Designing an antibody Fv against a K-box protein

The target is a K-box domain-containing protein from Aegilops tauschii subsp. strangulata, possibly just one domain of it.

Target sequence: MLVIPELEQEVKLQSESKSTRKELRHLRMERDSVEDTIHRLEWSLQFEDLTENEKGKLLSEHDNLLQKLKGIRCLLRDAQMQHHQKFHKVWGQLMKTGYQNSRFAHQVMYL

Starting Fv: VH: QVQLVQSGAEVKKPGASVKVSCKASGYSLTYYEIVWVRQAPGQGLEWMGDLNPRVGKAFYSENFKGRVTMTRDTSTSTVYMELSSLRSEDTAVYYCARFNDDTDALDHWGQGTLVTVSS VL: DIQMTQSPSSLSASVGDRVTITCQASQDIAKFLSWYQQKPGKAPKLLIYYTDNLEDGVPSRFSGSGSGQDYTLTISSLQPEDFATYYCLQLRFLPSTFGQGTKLEIK

This is the structural model for those sequences.
């Protein structure tokens, strides 16, 4: 059974979760964009007739994008972990007290 | 521009199945949930279920008693709703809509697909 | 399941009138309520999200209010293009539930 202070905490967590979902969506969009660019570069390096200057330029850009992708993946992992840790403490109570049919509870399950 | 374009009208006999498609453009399908809603002639809107296209998980209305299945194909940016064991009362316009969890609303709707179930 | 009760089910009004449509939820939906307009043969169109936020492109004569279980859509000065059916939708709980609709007709 949820009391009034726990309901106020649930509303606060909903607001914070919305901010986290927005951040995760942005990072996934950026990751997907960088991955697409990397795949196009790799195709060019393997199959296009490139001068040595062009090849060198693409290899440098490829290395830069791989480092950027590594950074984005770390940020994603960290954001997902922080979200899970934050909500873990109240998750069991929310599911027991009838919040199991809350759209919020289902959204955080698949964040 | 965000668009949801649905497959065309269908005529089915009782006991058959129908599979309605909904193709998303103007955004990546996996970033937002898709909701399916139907409307019988002259009636109100009825929620059928939600699909999370990123992970392929759905939550279905119990009113359909396991007759509905929602799936996606991310490579074609398309979601599907399949309704089996059709009855005459399943005659309706079926809509897909995008759930925007920033606004908590259905901000874009497909044009609708008329499914007619008659003997 | 959360029941959403719209009032009235139908309404006749004249151009220029102020119109109020209400939705009552069977439980507290914490402002997770949106309003939709539907014209015959067309898909519904989002008007108001999260109780009182106007969707882009929607005329300012539309407004929403409410909290807890009681929510209101207001059209301040009815225009000819506003004759339609209006639905509320609660999005706090699964299953998501629509009100039964309010048909707004010309008097």
């Amino acid at each position: 059974m949820l009391v009034i202070p726990e309901l106020e905490q649930e509303v606060k967590l909903q607001s914070e979760s919305k901010s986290t979902r927005k951040e995760l969506r942005h990072l996934r969009m950026e990751r997907d964009s960088v991955e697409d660019t990397i795949h196009r570069l790799e195709w060019s390096l393997q199959f296009e007739d490139l001068t040595e200057n062009e090849k060198g330029k693409l290899l440098s850009e490829h290395d830069n994008l791989l480092q950027k992708l590594k950074g984005i993946r770390c940020l994603l992992r960290d954001a997902q972990m922080q979200h899970h840790q934050k909500f873990h403490k109240v998750w069991g109570q929310l599911m027991k007290t009838g919040y199991q049919n809350s759209r919020f509870a289902h959204q955080v399950m698949y964040l | 521009q965000v668009q949801l374009v649905q497959s065309g009208a269908e005529v089915k006999k009782p006991g058959a199945s129908v599979k309605v498609s909904c193709k998303a453009s103007g955004y990546s399908l996996t970033y937002y949930e898709i909701v399916w809603v139907r409307q019988a002639p002259g009636q109100g809107l009825e929620w059928m279920g939600d699909l999370n296209p990123r992970v392929g998980k759905a939550f279905y209305s119990e009113n359909f008693k396991g007759r509905v299945t929602m799936t996606r194909d991310t490579s074609t940016s398309t979601v599907y709703m399949e309704l089996s064991s059709l009855r005459s009362e399943d005659t309706a316009v079926y809509y897909c809509a995008r759930f925007n969890d920033d606004t908590d609303a259905l901000d874009h709707w497909g044009q609708g697909t008329l499914v007619t179930v008659s003997s | 399941d959360i029941q959403m009760t719209q009032s009235p089910s139908s309404l006749s009004a004249s151009v220029g009138d102020r119109v109020t449509i209400t939705c009552q939820a069977s439980q507290d939906i914490a402002k997770f309520l949106s309003w939709y307009q539907q014209k015959p043969g067309k898909a519904p169109k989002l008007l108001i999200y999260y109780t009182d936020n106007l969707e882009d492109g929607v005329p300012s004569r539309f407004s929403g209010s409410g909290s807890g279980q009681d929510y209101t859509l207001t059209i301040s000065s009815l225009q000819p293009e506003d004759f339609a059916t209006y639905y509320c939708l609660q999005l706090r709980f699964l299953p998501s539930t629509f009100g039964q609709g309010t048909k707004l007709e010309i008097k």

The site is largely helical and rich in positive charge. It includes Glu10, Gln14, Lys18, Arg21, Arg25 and Arg28, along with a stretch from Tyr99 to Leu111 containing Arg103.

Binder residues carry H: for the heavy chain or L: for the light, numbered sequentially along each; target residues have no prefix. Every structure and binding outcome here is computed, not measured. Each trial modifies the reference, the best design so far, and is compared with it.

Problem 1. What does H:N52D/R54Y do in CDR-H2?

Solution. The pair is predicted to diminish binding. H:Asn52 only grazes Tyr110, but H:Arg54 lies against Arg28, despite their like charges, and hydrogen-bonds to the Tyr110 backbone. The variant cannot be placed reliably, so its contacts are unknown.

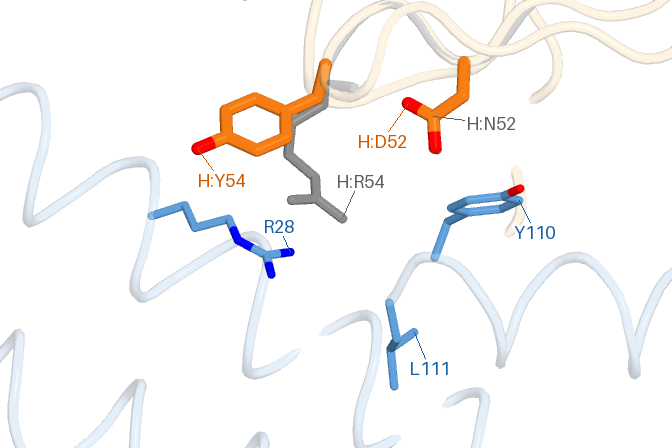
H:N52D/R54Y, overlaid on the earlier design's pose near Arg28, Tyr110 and Leu111, with old side chains gray, new ones orange and target residues blue. Throughout, dashed lines are the polar contacts of just the one model drawn; the text follows the consensus of the predictions, so the two can differ.

Problem 2. How does H:R54K fare with L:L91V in CDR-L3?

Solution. Affinity is expected to fall, again without a dependable pose. Lysine keeps the charge of H:Arg54 but offers fewer hydrogen-bond donors. L:Leu91 bonds to Arg103 through its backbone, which a branched valine might shift. Either substitution could be responsible.

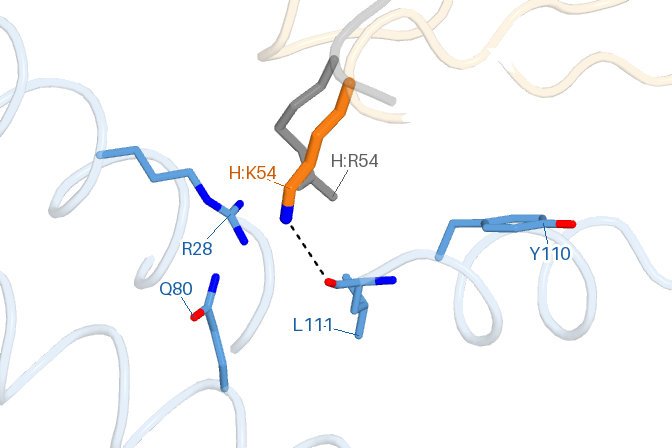
H:R54K with target Arg28, Gln80, Tyr110 and Leu111.

Problem 3. What follows from L:S96R in CDR-L3?

Solution. This substitution is predicted to diminish binding. The small L:Ser96 hydrogen-bonds to Arg103. The variant's placement is uncertain, but a long, positive side chain would plausibly crowd and repel that arginine.

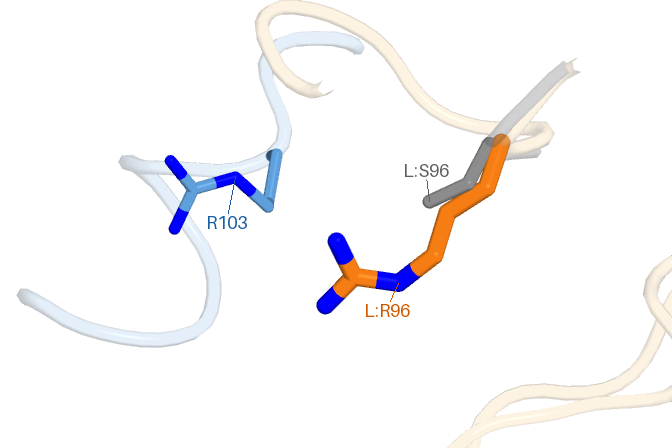
L:S96R beside target Arg103.

Problem 4. What is the effect of H:Y31D in CDR-H1?

Solution. Predicted binding hardly changes. H:Tyr31 rests on Arg25 and Met29, hydrogen-bonds to Asp32, and bonds to Arg25 through its backbone. Aspartate keeps only the packing against Arg25; perhaps its negative charge compensates on this basic surface.

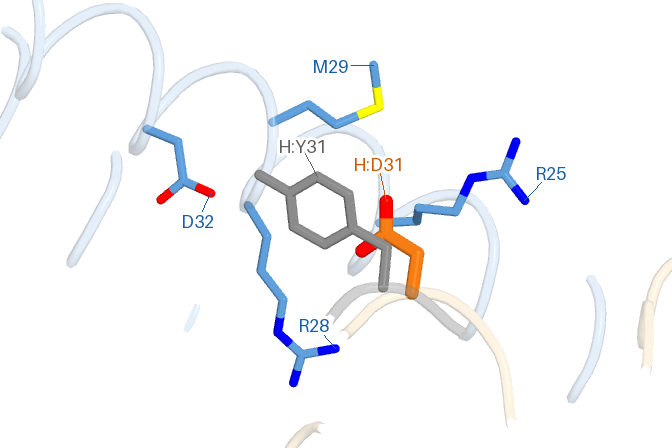
H:Y31D with target Arg25, Arg28, Met29 and Asp32.

Problem 5. What happens with H:D102Q in CDR-H3 and L:I29V in CDR-L1?

Solution. Together they are predicted to boost binding greatly, and the variant becomes the reference. H:Asp102 forms a salt bridge with Arg25. The longer, neutral glutamine instead lies along Lys18 and makes hydrogen bonds with it, including one to its backbone. Neither residue at L:29 steadily touches the target, so glutamine is the likelier cause, though it is not tested alone.

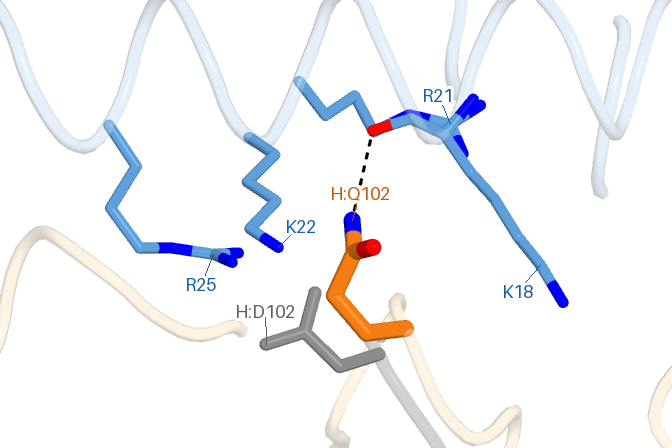
H:D102Q with target Lys18, Arg21, Lys22 and Arg25.

Problem 6. What does H:Q102D do alongside L:K31L in CDR-L1?

Solution. The combination is expected to reduce affinity. Aspartate regains the Arg25 salt bridge but gives up the packing on Lys18 and the bond to its backbone, while H:Asp101 loses its packing against Arg21. This suggests that glutamine's fit outweighs the extra charge pair, although L:31, which has no steady contact, may act indirectly.

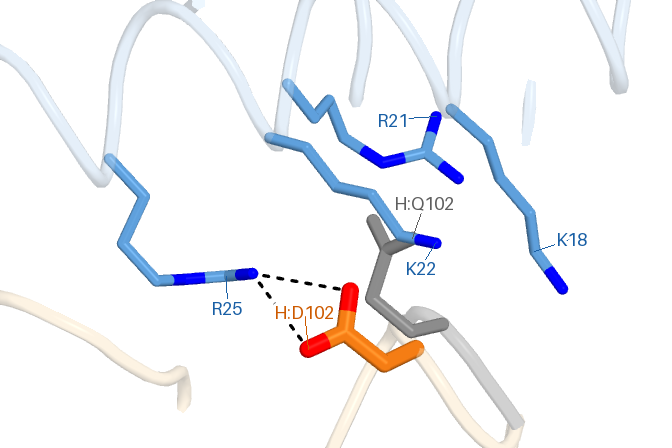
H:Q102D with target Lys18, Arg21, Lys22 and Arg25.

Problem 7. How does H:K57T/Q102N, spanning CDR-H2 and CDR-H3, compare?

Solution. Predicted binding drops sharply, and no reliable pose emerges. Threonine may be too short to replace H:Lys57 against Tyr110, and asparagine may lack glutamine's reach toward Lys18. The two effects cannot be separated.

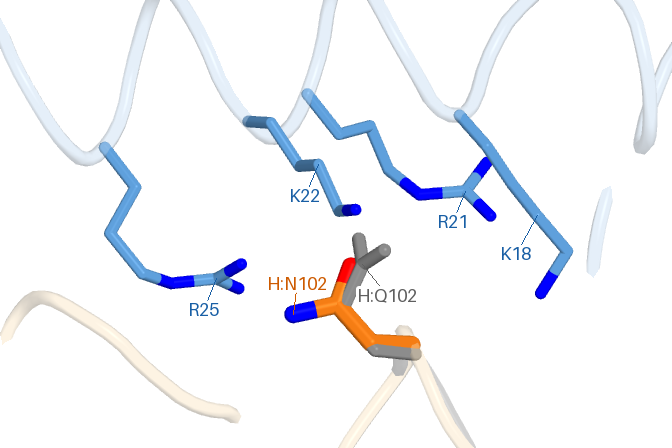
H:Q102N with target Lys18, Arg21, Lys22 and Arg25.

Problem 8. What comes of H:A105S in CDR-H3 with L:F32Q in CDR-L1?

Solution. The pair is expected to enhance affinity and is carried forward. Where L:Phe32 simply leans on Gln14, glutamine hydrogen-bonds to it, plausibly a better match for a polar partner. H:105 has no steady contact before or after. Elsewhere, L:Arg92 gains a bond to Tyr99, while the salt bridge from H:Glu33 to Arg103 and one H:Gln102 bond to Lys18 disappear. Neither substitution can take sole credit.

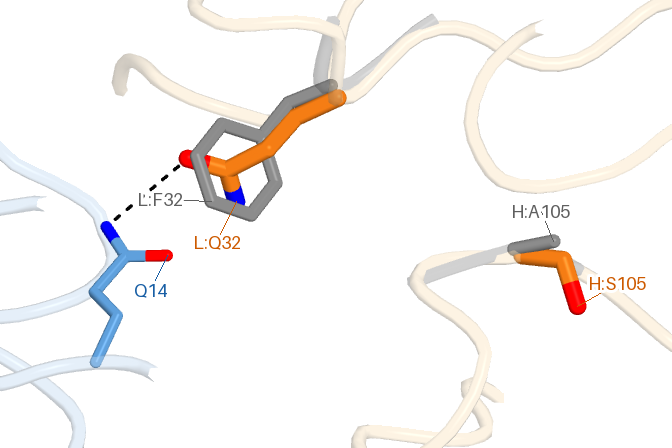
L:F32Q and H:A105S, with target Gln14.

Problem 9. What does H:N52H/R54K do in CDR-H2?

Solution. It is predicted to diminish binding. Histidine settles against Tyr110, and the H:Glu33 salt bridge returns. However, H:Arg54 in the reference packs on Arg28 and bonds to the backbones of Tyr110 and Leu111. Lysine loses all of this while keeping a positive charge near Arg28, which probably explains the decline.

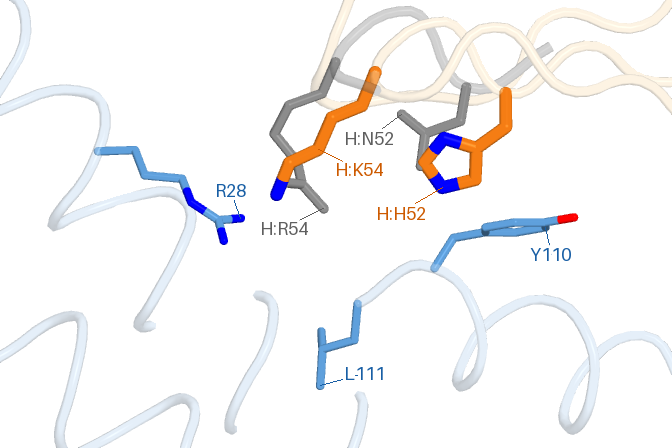
H:N52H/R54K with target Arg28, Tyr110 and Leu111.

Problem 10. What happens with H:F99D in CDR-H3 and L:F93Y in CDR-L3?

Solution. Expected affinity stays about level. Aspartate replaces the packing of H:Phe99 on Arg103 with a salt bridge, and H:Asp104 adds another. Meanwhile H:Asp50 and L:Ser96 let go of Arg103, and L:Arg92 loses its Tyr99 bond. L:93 only brushes the target either way. Arg103 seems to swap partners without net benefit.

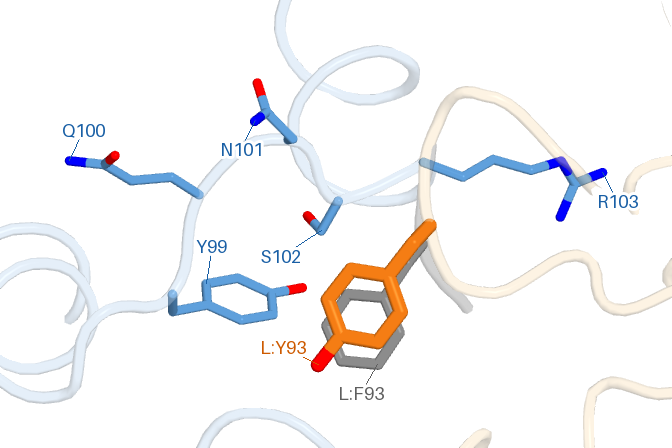
L:F93Y with target Tyr99, Gln100, Asn101, Ser102 and Arg103.

Problem 11. How does H:R54W fare with L:R92K in CDR-L3?

Solution. A large reduction in affinity is expected. Tryptophan scarcely reaches Tyr110 and reproduces none of the H:Arg54 bonds. Lysine keeps the backbone bond from L:92 to Arg103 but loses the Glu10 salt bridge and the Tyr99 contacts. Charge alone apparently cannot stand in for arginine's broad guanidinium group.

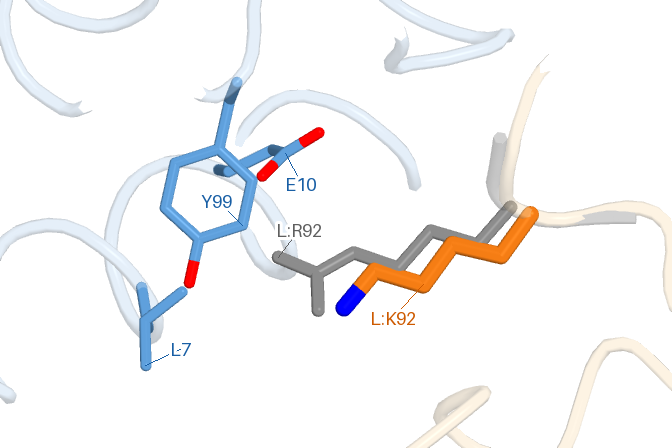
L:R92K with target Leu7, Glu10 and Tyr99.

Problem 12. What follows from H:F99T/D101E in CDR-H3?

Solution. These substitutions are predicted to diminish binding markedly. Threonine loses the ring's contact with Arg103 and, unlike aspartate, offers no salt bridge in exchange. H:Asp101 pairs with both Arg21 and Arg25, whereas the longer glutamate holds only Arg21. H:Tyr31 also loses its backbone bond to Arg25, so both arginine patches may suffer.

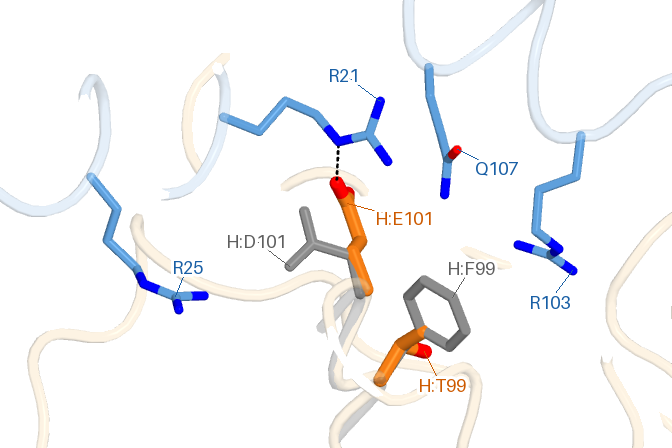
H:F99T/D101E with target Arg21, Arg25, Arg103 and Gln107.

Problem 13. What is the effect of H:R54M with L:R92V?

Solution. Predicted affinity declines. Methionine preserves the packing on Arg28 and removes the like charge, but makes no bonds to the Tyr110 and Leu111 backbones. Valine keeps the backbone bond to Arg103 while losing Glu10 and Tyr99. New packing of L:Asp28 against Leu7 seems insufficient to offset these polar losses.

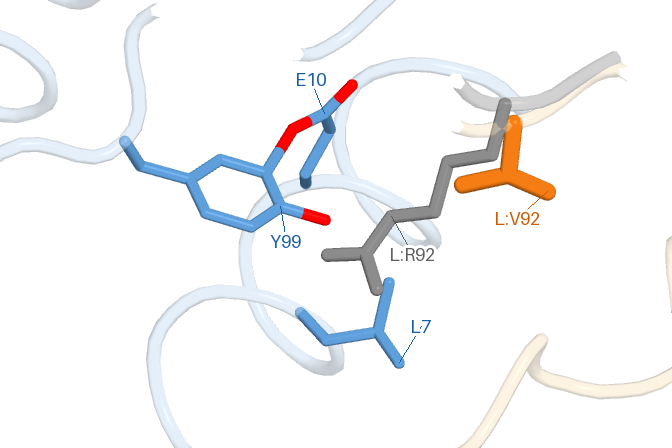
L:R92V with target Leu7, Glu10 and Tyr99.

Problem 14. What does H:I34M do in CDR-H1?

Solution. The substitution leaves predicted binding essentially unchanged. Neither hydrophobic side chain steadily touches the target, although neighbouring H:Glu33 recovers its salt bridge to Arg103.

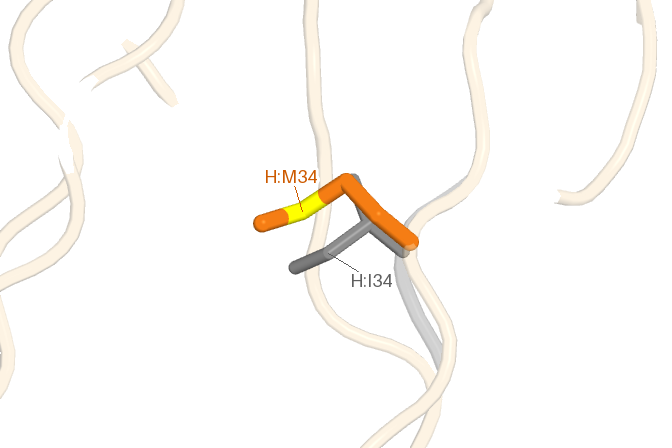
H:I34M, with no target residue near enough to draw.

Problem 15. What does H:L29V do in CDR-H1?

Solution. It is predicted to boost binding and becomes the reference. Neither leucine nor valine makes a steady target contact. The H:Glu33 salt bridge returns, but it also does so with H:I34M without benefit, so the contacts do not explain the gain. The smaller side chain might subtly reshape the loop.

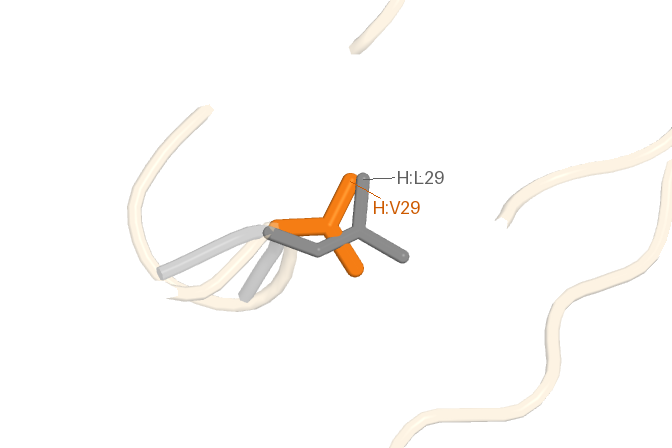
H:L29V, with no target residue within drawing range.

The best design combines H:L29V/D102Q/A105S with L:I29V/F32Q. It has a confidently modelled interface and is predicted to bind far better than the starting Fv.

Final Fv: VH: QVQLVQSGAEVKKPGASVKVSCKASGYSVTYYEIVWVRQAPGQGLEWMGDLNPRVGKAFYSENFKGRVTMTRDTSTSTVYMELSSLRSEDTAVYYCARFNDQTDSLDHWGQGTLVTVSS VL: DIQMTQSPSSLSASVGDRVTITCQASQDVAKQLSWYQQKPGKAPKLLIYYTDNLEDGVPSRFSGSGSGQDYTLTISSLQPEDFATYYCLQLRFLPSTFGQGTKLEIK

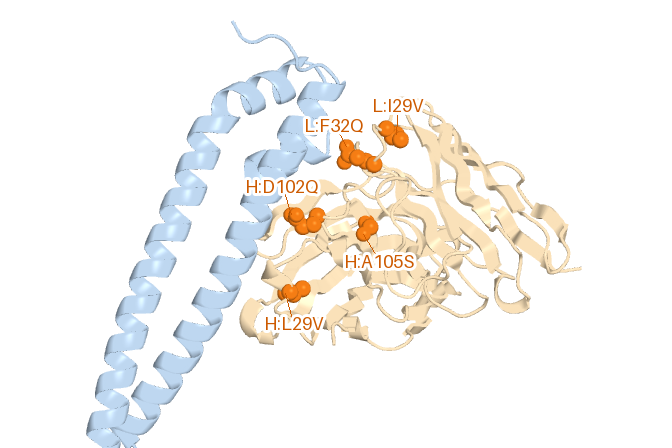
The final complex, with the target pale blue, the binder pale orange and side chains that differ from the start as orange spheres.

The predictions favor a binder that surrounds Arg103 with acidic H:Glu33 and H:Asp50, a small hydroxyl at L:96, backbone bonds from CDR-L3, and a ring or possibly an aspartate at H:99. Along the basic helix, they favor H:Asp101 between Arg21 and Arg25, and H:Asp104 with neutral H:Gln102 at Lys18. Glutamine at L:32 appears to suit Gln14, while H:31 accepts tyrosine or aspartate. Valine is preferred at H:29, away from the target.

Arginine looks best kept at H:54, for the Tyr110 and Leu111 backbones, and at L:92, for Glu10. These preferences, like most here, rest on paired substitutions. The predictions argue against arginine at L:96, shortening H:Gln102 or lengthening H:Asp101, and against assuming that another acidic residue must help on a positive surface.